User: The target is a MoaD/ThiS family protein from Planctomycetia, possibly a single domain of it: MINITVEFFGIPRQRTGEAEASVSLGNDQGTLAGLLHQLSRDFIDFGDTCVVDGQLDPLYIANRDGEEFLTDPASTLKDGDRILILSSDAGG
The starting binder is an antibody Fv: VH: QVQLVQSGAEVKKPGASVKVSCKASGFTSTDDGMHWVRQAPGQRLEWMGWIHLDYDLPIYDAKFQGRVTITRDTSASTAYMELSSLRSEDTAVYYCARIISGIHTFAVWGQGTLVTVSS VL: DIVMTQSPDSLAVSLGERATINCKSSQSLLAKNHKKNLLAWYQQKPGQPPKLLIYWASTRASGVPDRFSGSGSGTDFTLTISSLQAEDVAVYYCKQDYQLHTFGGGTKVEIK
Where do they meet?

Expert: The structures and binding changes here are all computed, reflecting a model's view of each interface, and none is measured. H: and L: mark the binder's heavy and light chains, each numbered sequentially, and target residues have no prefix.

CDR-H2 and nearby framework cover a hydrophobic strand surface that includes F9, F69, L84 and L86, while L:L100 rests against I61 and F69. CDR-L1 meets the loops carrying V52, D53, D57, P58 and L59. Both chains reach the tail around D89. Each round is compared with the parent, the best design so far.

User: Does H:Y55F + H:I59K + L:N33K improve affinity?

Expert: No, predicted affinity drops. In the parent, H:Y55 lies against F9 and L86, H:I59 against F69 and L86, and L:N33 hydrogen-bonds to D57. The variant has no reliable pose. Lysine's charge may suit the hydrophobic patch under H:I59 poorly, but any of the replacements could be responsible.

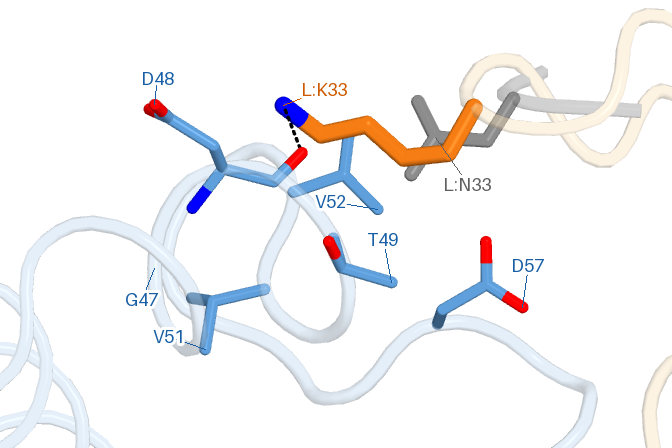
L:N33K near target V52 and D57, with the old side chain gray, the new one orange and target residues blue. The close-ups each come from a single predicted structure, whose polar contacts are dashed; the text counts only contacts that most of the models share.

User: Which way does affinity move with H:D32Y + H:H52Y + L:Y98R?

Expert: Sharply downward, in the prediction. H:D32 only grazes A90 and G92, H:H52 grazes L86 and S87, and L:Y98 sits against P58. The variant cannot be placed with confidence, so losing the ring beside P58 is only one possible cause.

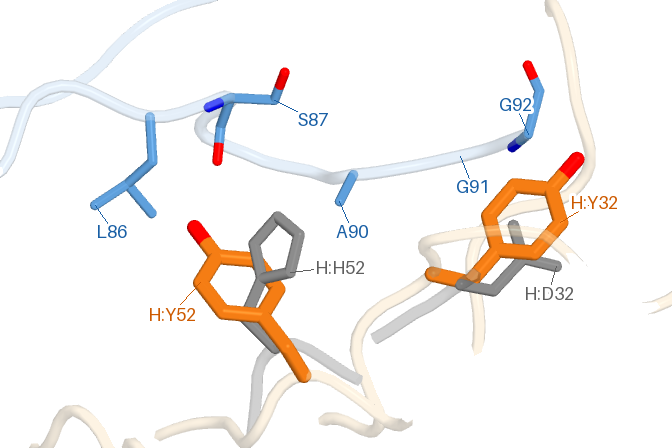
H:H52Y and H:D32Y, overlaid on the parent's pose, near L86, S87 and A90.

User: How does H:Y55V + L:N33Y + L:L38Y change binding?

Expert: It severely erodes predicted binding. The replacements shrink the side chain covering F9 and L86 and put large rings where L:N33 meets D57 and L:L38 meets P58. A gap on one side and crowding on the other are plausible, though there is no dependable pose to check.

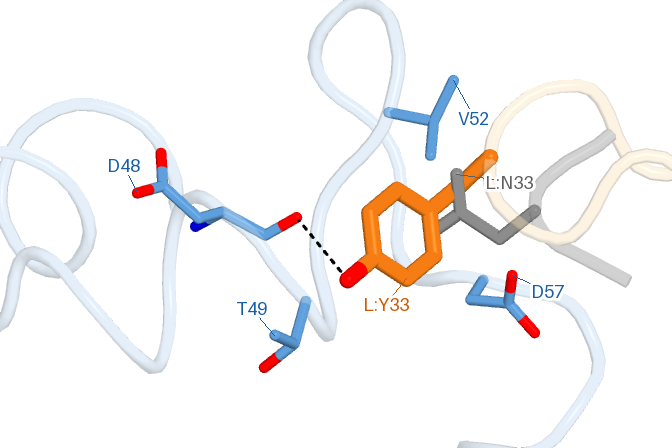
L:N33Y near T49, V52 and D57.

User: Does L:L38M + L:L100S raise, lower or preserve binding?

Expert: It lowers predicted binding greatly, and the pose becomes uncertain. Methionine keeps a nonpolar chain where L:L38 touches P58. Serine is the likelier culprit, being too small and polar to cover I61 and F69 as L:L100 does.

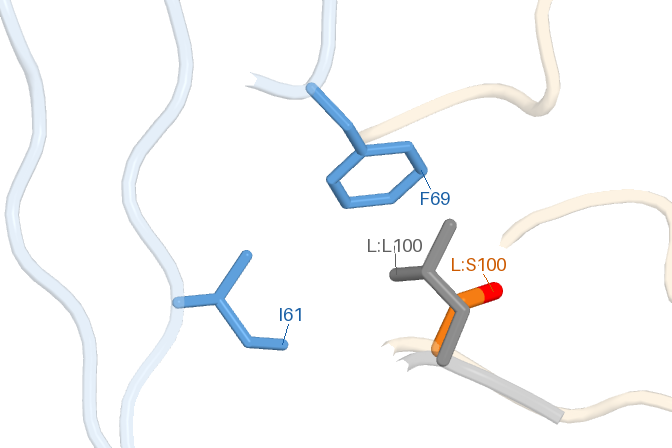
L:L100S beside I61 and F69.

User: What does H:I99T do to the bound state?

Expert: The modelled bound state is destabilised. H:I99, in CDR-H3, leans on D89. Threonine keeps the branching but is smaller and more polar. No trustworthy pose emerges, yet this lone replacement suggests that nonpolar bulk matters here.

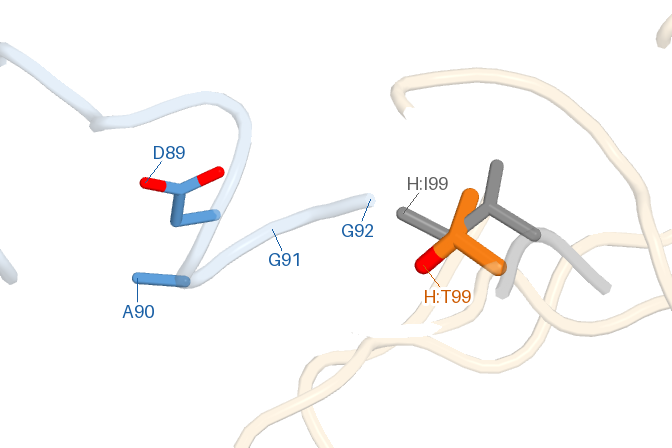
H:I99T near D89 and A90.

User: Does H:D32G improve affinity?

Expert: No, predicted affinity is steady, so the parent stays. The aspartate brushes A90 and G92, and glycine brushes A90 and G91. This CDR-H1 side chain apparently contributes little.

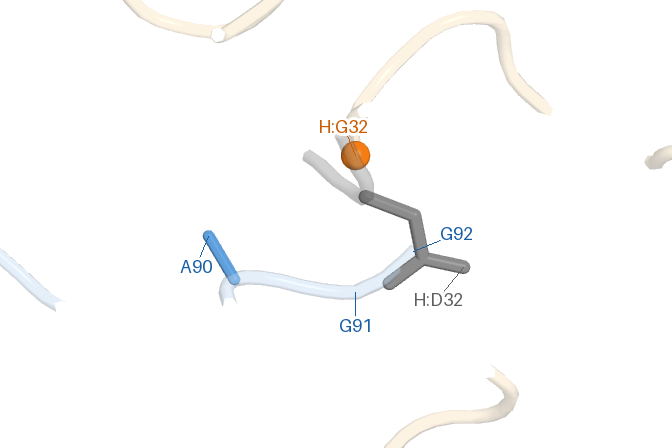
H:D32G near A90, G91 and G92.

User: Where does H:H52Y + L:N33R take affinity?

Expert: Strongly upward, by prediction, and this becomes the parent. Where histidine hardly reaches L86 and S87, H:Y52 packs against F9 and hydrogen-bonds to the S87 backbone. L:R33 trades the bond to D57 for bonds to the backbone of D48, T49 and V51, while lying along T49 and V52. Arginine's long reach and multiple donors suit such a cluster of carbonyls.

H:Y55 also gains R13, while H:W50 loses S88 and D89. The two replacements cannot be credited separately, but H:H52Y was also in the second round, whose loss therefore probably involves its companions.

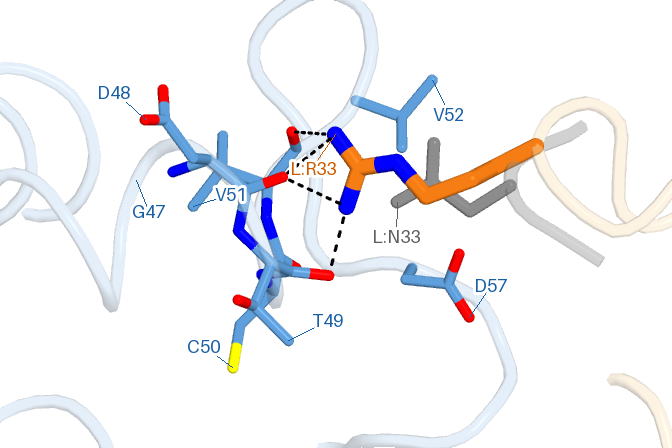
L:N33R beside D48, T49, V51 and V52.

User: What is the effect of H:Y55V + H:S101N + L:Y98H on binding?

Expert: It erodes computed binding. H:V55 still touches F9 but loses tyrosine's contact with R13 and its bond to the G10 backbone. H:N101 gives up a faint touch on D89. L:H98 stays on P58, though L:L38 comes off it. A new salt bridge from L:R33 to D57 does not compensate, and the shortened H:55 is a reasonable suspect.

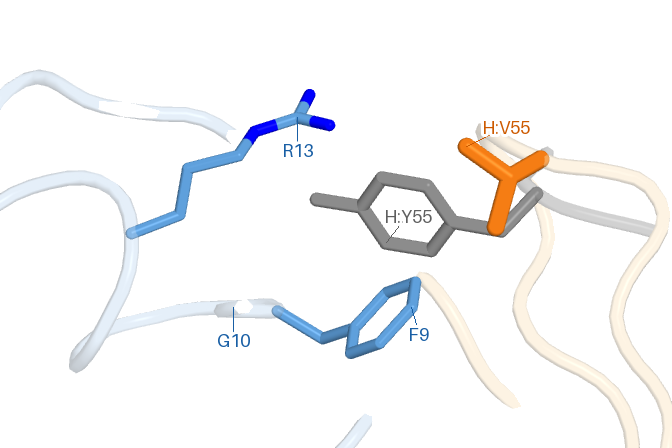
H:Y55V near F9, G10 and R13.

User: Consider H:D31S + H:G33N + L:H101F. Is binding raised, lowered or preserved?

Expert: Raised, the model predicts, and all three are carried forward. Glycine only skims A90, whereas the H:N33 amide hydrogen-bonds to the backbone of S87 and S88. L:H101 has no stable contact in this parent, but L:F101 presses on S88. H:S31 drops a marginal contact with A90.

H:H35, H:W50 and H:I99 also engage S88. A better-enclosed tail may outweigh the lost backbone bonds from H:Y55 to G10 and L:R33 to V51.

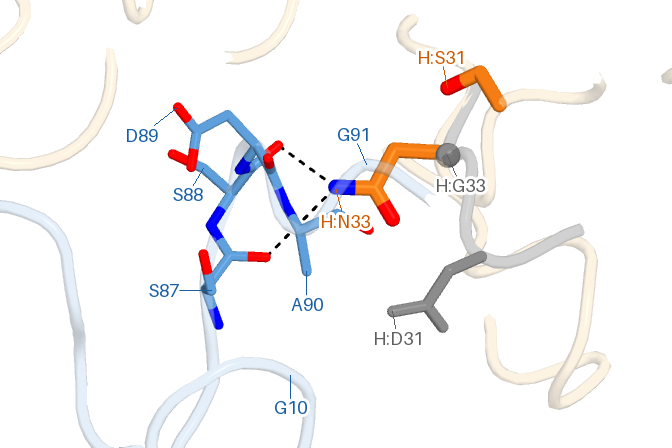
H:G33N and H:D31S near S87, S88 and A90.

User: How does the bound state respond to L:A31F + L:L100I?

Expert: It is heavily destabilised in the model. L:F31 adds D57 to alanine's contact with P58, but L:H34 loses both its bond to D57 and its packing on L59, perhaps displaced by the ring. L:I100 keeps I61 and F69, although its different branching could fit them less well.

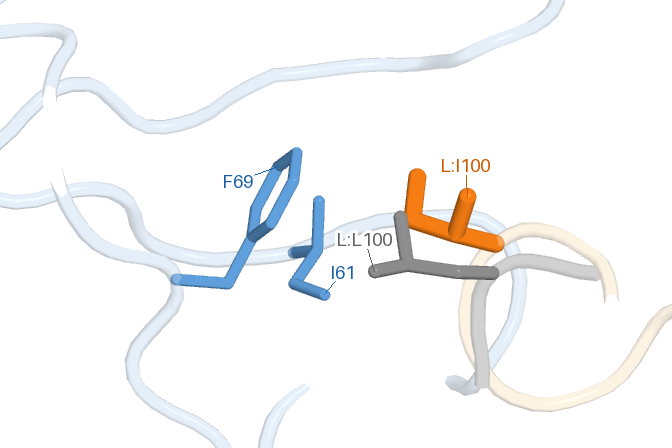
L:L100I beside I61 and F69.

User: Is affinity improved by H:D32G + L:K36V?

Expert: No, it is predicted to hold level, and neither is kept. H:32 skims A90 as either residue, and L:36 has no lasting target contact before or after.

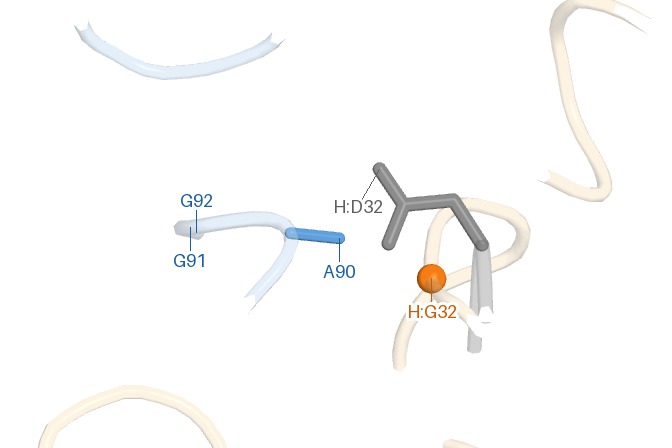
H:D32G beside A90, G91 and G92.

User: Which direction does affinity go with H:N33H + L:H34V + L:Y98W?

Expert: Downward, as modelled. H:H33 keeps the backbone bond to S87 but loses the one to S88, and H:H35, H:I99 and L:F101 also let go of S88. L:V34, whose side chain cannot hydrogen-bond, leaves D57 and L59. L:W98 remains on P58. Loosening either the tail or the D57 loop could explain the decline.

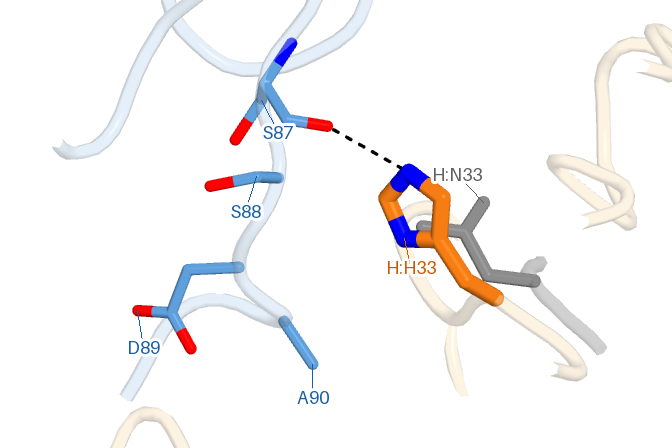
H:N33H near S87 and S88.

User: How does H:D32G + L:D97H + L:Q99D alter binding?

Expert: It weakens predicted binding. H:32 still just brushes the tail, L:97 just brushes P58, and L:D99 touches T71 as glutamine does. L:R33 loses its bond to T49 but gains V51 and a salt bridge with D57. These contacts offer no clear explanation. Since H:D32G was neutral earlier, suspicion falls on the CDR-L3 pair.

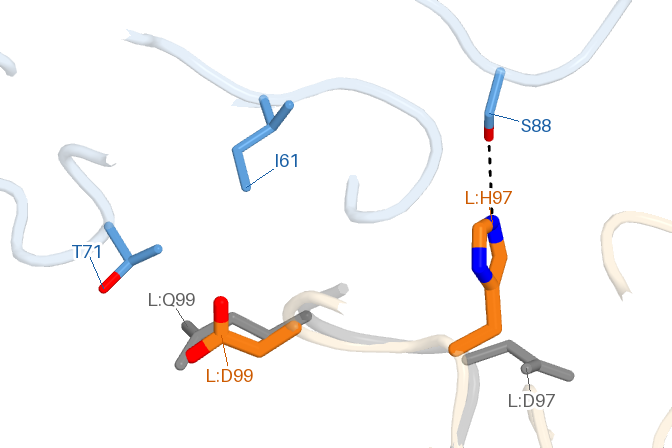
L:Q99D and L:D97H near I61, T71 and S88.

User: Does H:I99V + L:Q99E + L:L100F raise, lower or preserve binding?

Expert: It lowers computed binding steeply, leaving no credible pose. Valine trims the side chain against S88 and D89, glutamate brings charge beside T71, and phenylalanine may overfill the space at I61 and F69. Their shares are unknown.

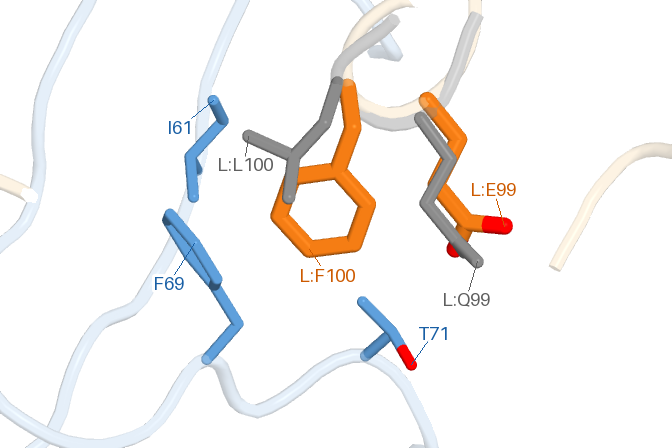
L:L100F and L:Q99E near I61, F69 and T71.

User: What is the impact of H:P58A on the bound state?

Expert: It is predicted to be stabilised, and this is the new parent. Neither residue holds a target contact, so the effect looks indirect. Removing proline's constraint might let the neighbouring H:L57 and H:I59 settle better.

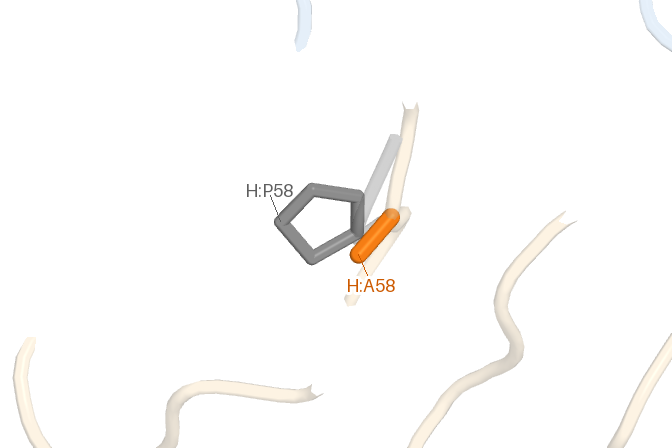
H:P58A, with no target residue close enough to show.

User: Does H:R98S improve affinity?

Expert: No, expected affinity is about the same, and the parent stands. Neither arginine nor serine at the base of CDR-H3 engages the target steadily.

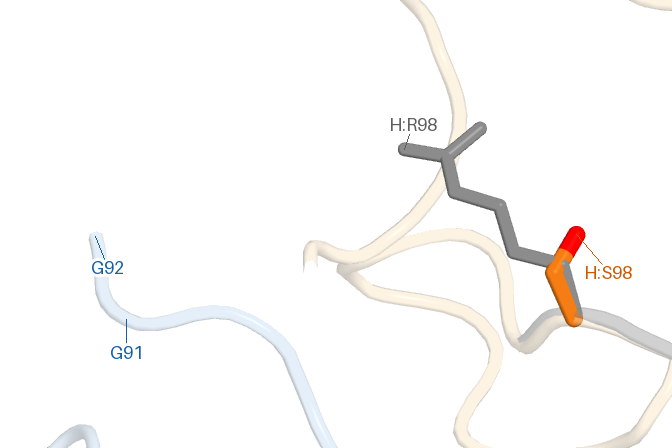
H:R98S with G91 and G92.

User: Which way does H:N33K + L:Y98T move affinity?

Expert: Downward, according to the prediction. H:K33 bonds to the backbone of S87 and S88, like asparagine, and adds D89, but it loses packing on A90, and H:H35 loses its bond to S88. The smaller L:T98 still touches P58, while L:Q99 shifts from T71 to P58 and Y60. The extra hydrogen bonds may not repay the cost of burying lysine's charge or removing the ring.

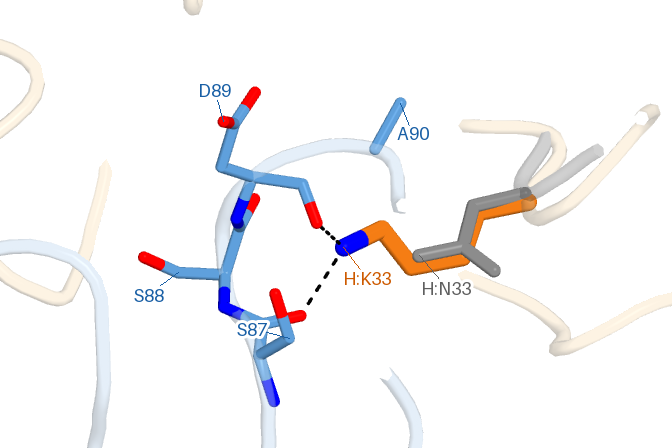
H:N33K near S87, S88, D89 and A90.

User: What does H:L53F + H:I100D + L:L30Y do to binding?

Expert: It boosts predicted binding, and all three are kept. H:53 and L:30 have no steady target contact before or after, and H:D100 loses isoleucine's slight touch on D89. Nearby, L:H34 gains packing on D57 and H:H104 loses packing on D89. The contacts do not account for the gain, which may come from loop shape.

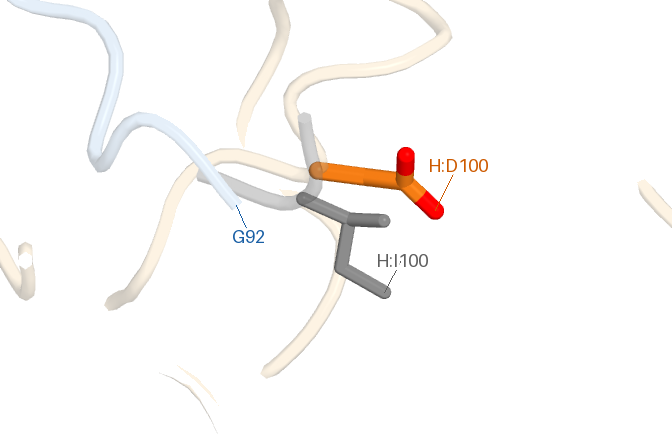
H:I100D with G92.

User: Which design is best overall?

Expert: The one carrying H:D31S + H:G33N + H:H52Y + H:L53F + H:P58A + H:I100D + L:L30Y + L:N33R + L:H101F. It is predicted to bind far better than the start, with a confidently modelled interface.

Its sequences are: VH: QVQLVQSGAEVKKPGASVKVSCKASGFTSTSDNMHWVRQAPGQRLEWMGWIYFDYDLAIYDAKFQGRVTITRDTSASTAYMELSSLRSEDTAVYYCARIDSGIHTFAVWGQGTLVTVSS VL: DIVMTQSPDSLAVSLGERATINCKSSQSLYAKRHKKNLLAWYQQKPGQPPKLLIYWASTRASGVPDRFSGSGSGTDFTLTISSLQAEDVAVYYCKQDYQLFTFGGGTKVEIK

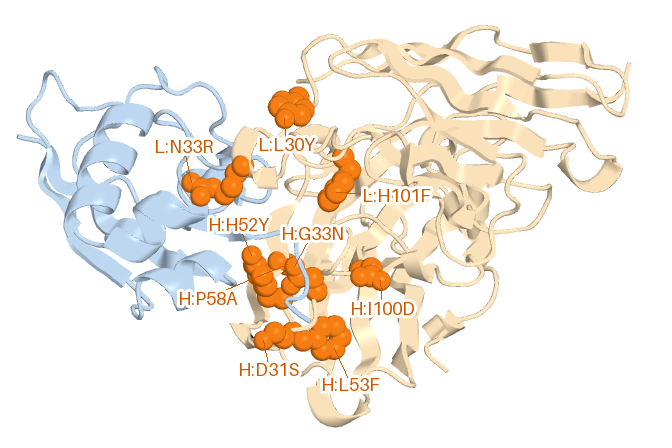
The final complex, with the target pale blue, the binder pale orange and the changed side chains as orange spheres.

User: What does this target want from a binder?

Expert: The predictions favor aromatic and aliphatic cover over F9, I61, F69 and L86, supplied by H:W47, H:W50, H:Y52, H:Y55, H:L57, H:I59 and L:L100. The two tyrosines also bond to target backbone. Around the tail, they favor a compact amide at H:N33 for the S87 to D89 backbone, with H:H35 bonding to S88 and nonpolar H:I99 and L:F101 enclosing it.

On the other side, they favor arginine at L:33 for the D48, T49 and V51 backbone, L:K32 paired with D53, L:H34 bonded to D57, and small L:A31 with L:Y98 against P58. Proline at H:58 is better exchanged for alanine, while glycine at H:32 and serine at H:98 make little difference.

They disfavor threonine at H:I99. With less certainty, because these changes came in combinations, they also disfavor replacing H:Y55, H:N33, L:H34, L:Y98 or L:L100, adding bulk at L:31, and putting charge at H:59 or an acid at L:99.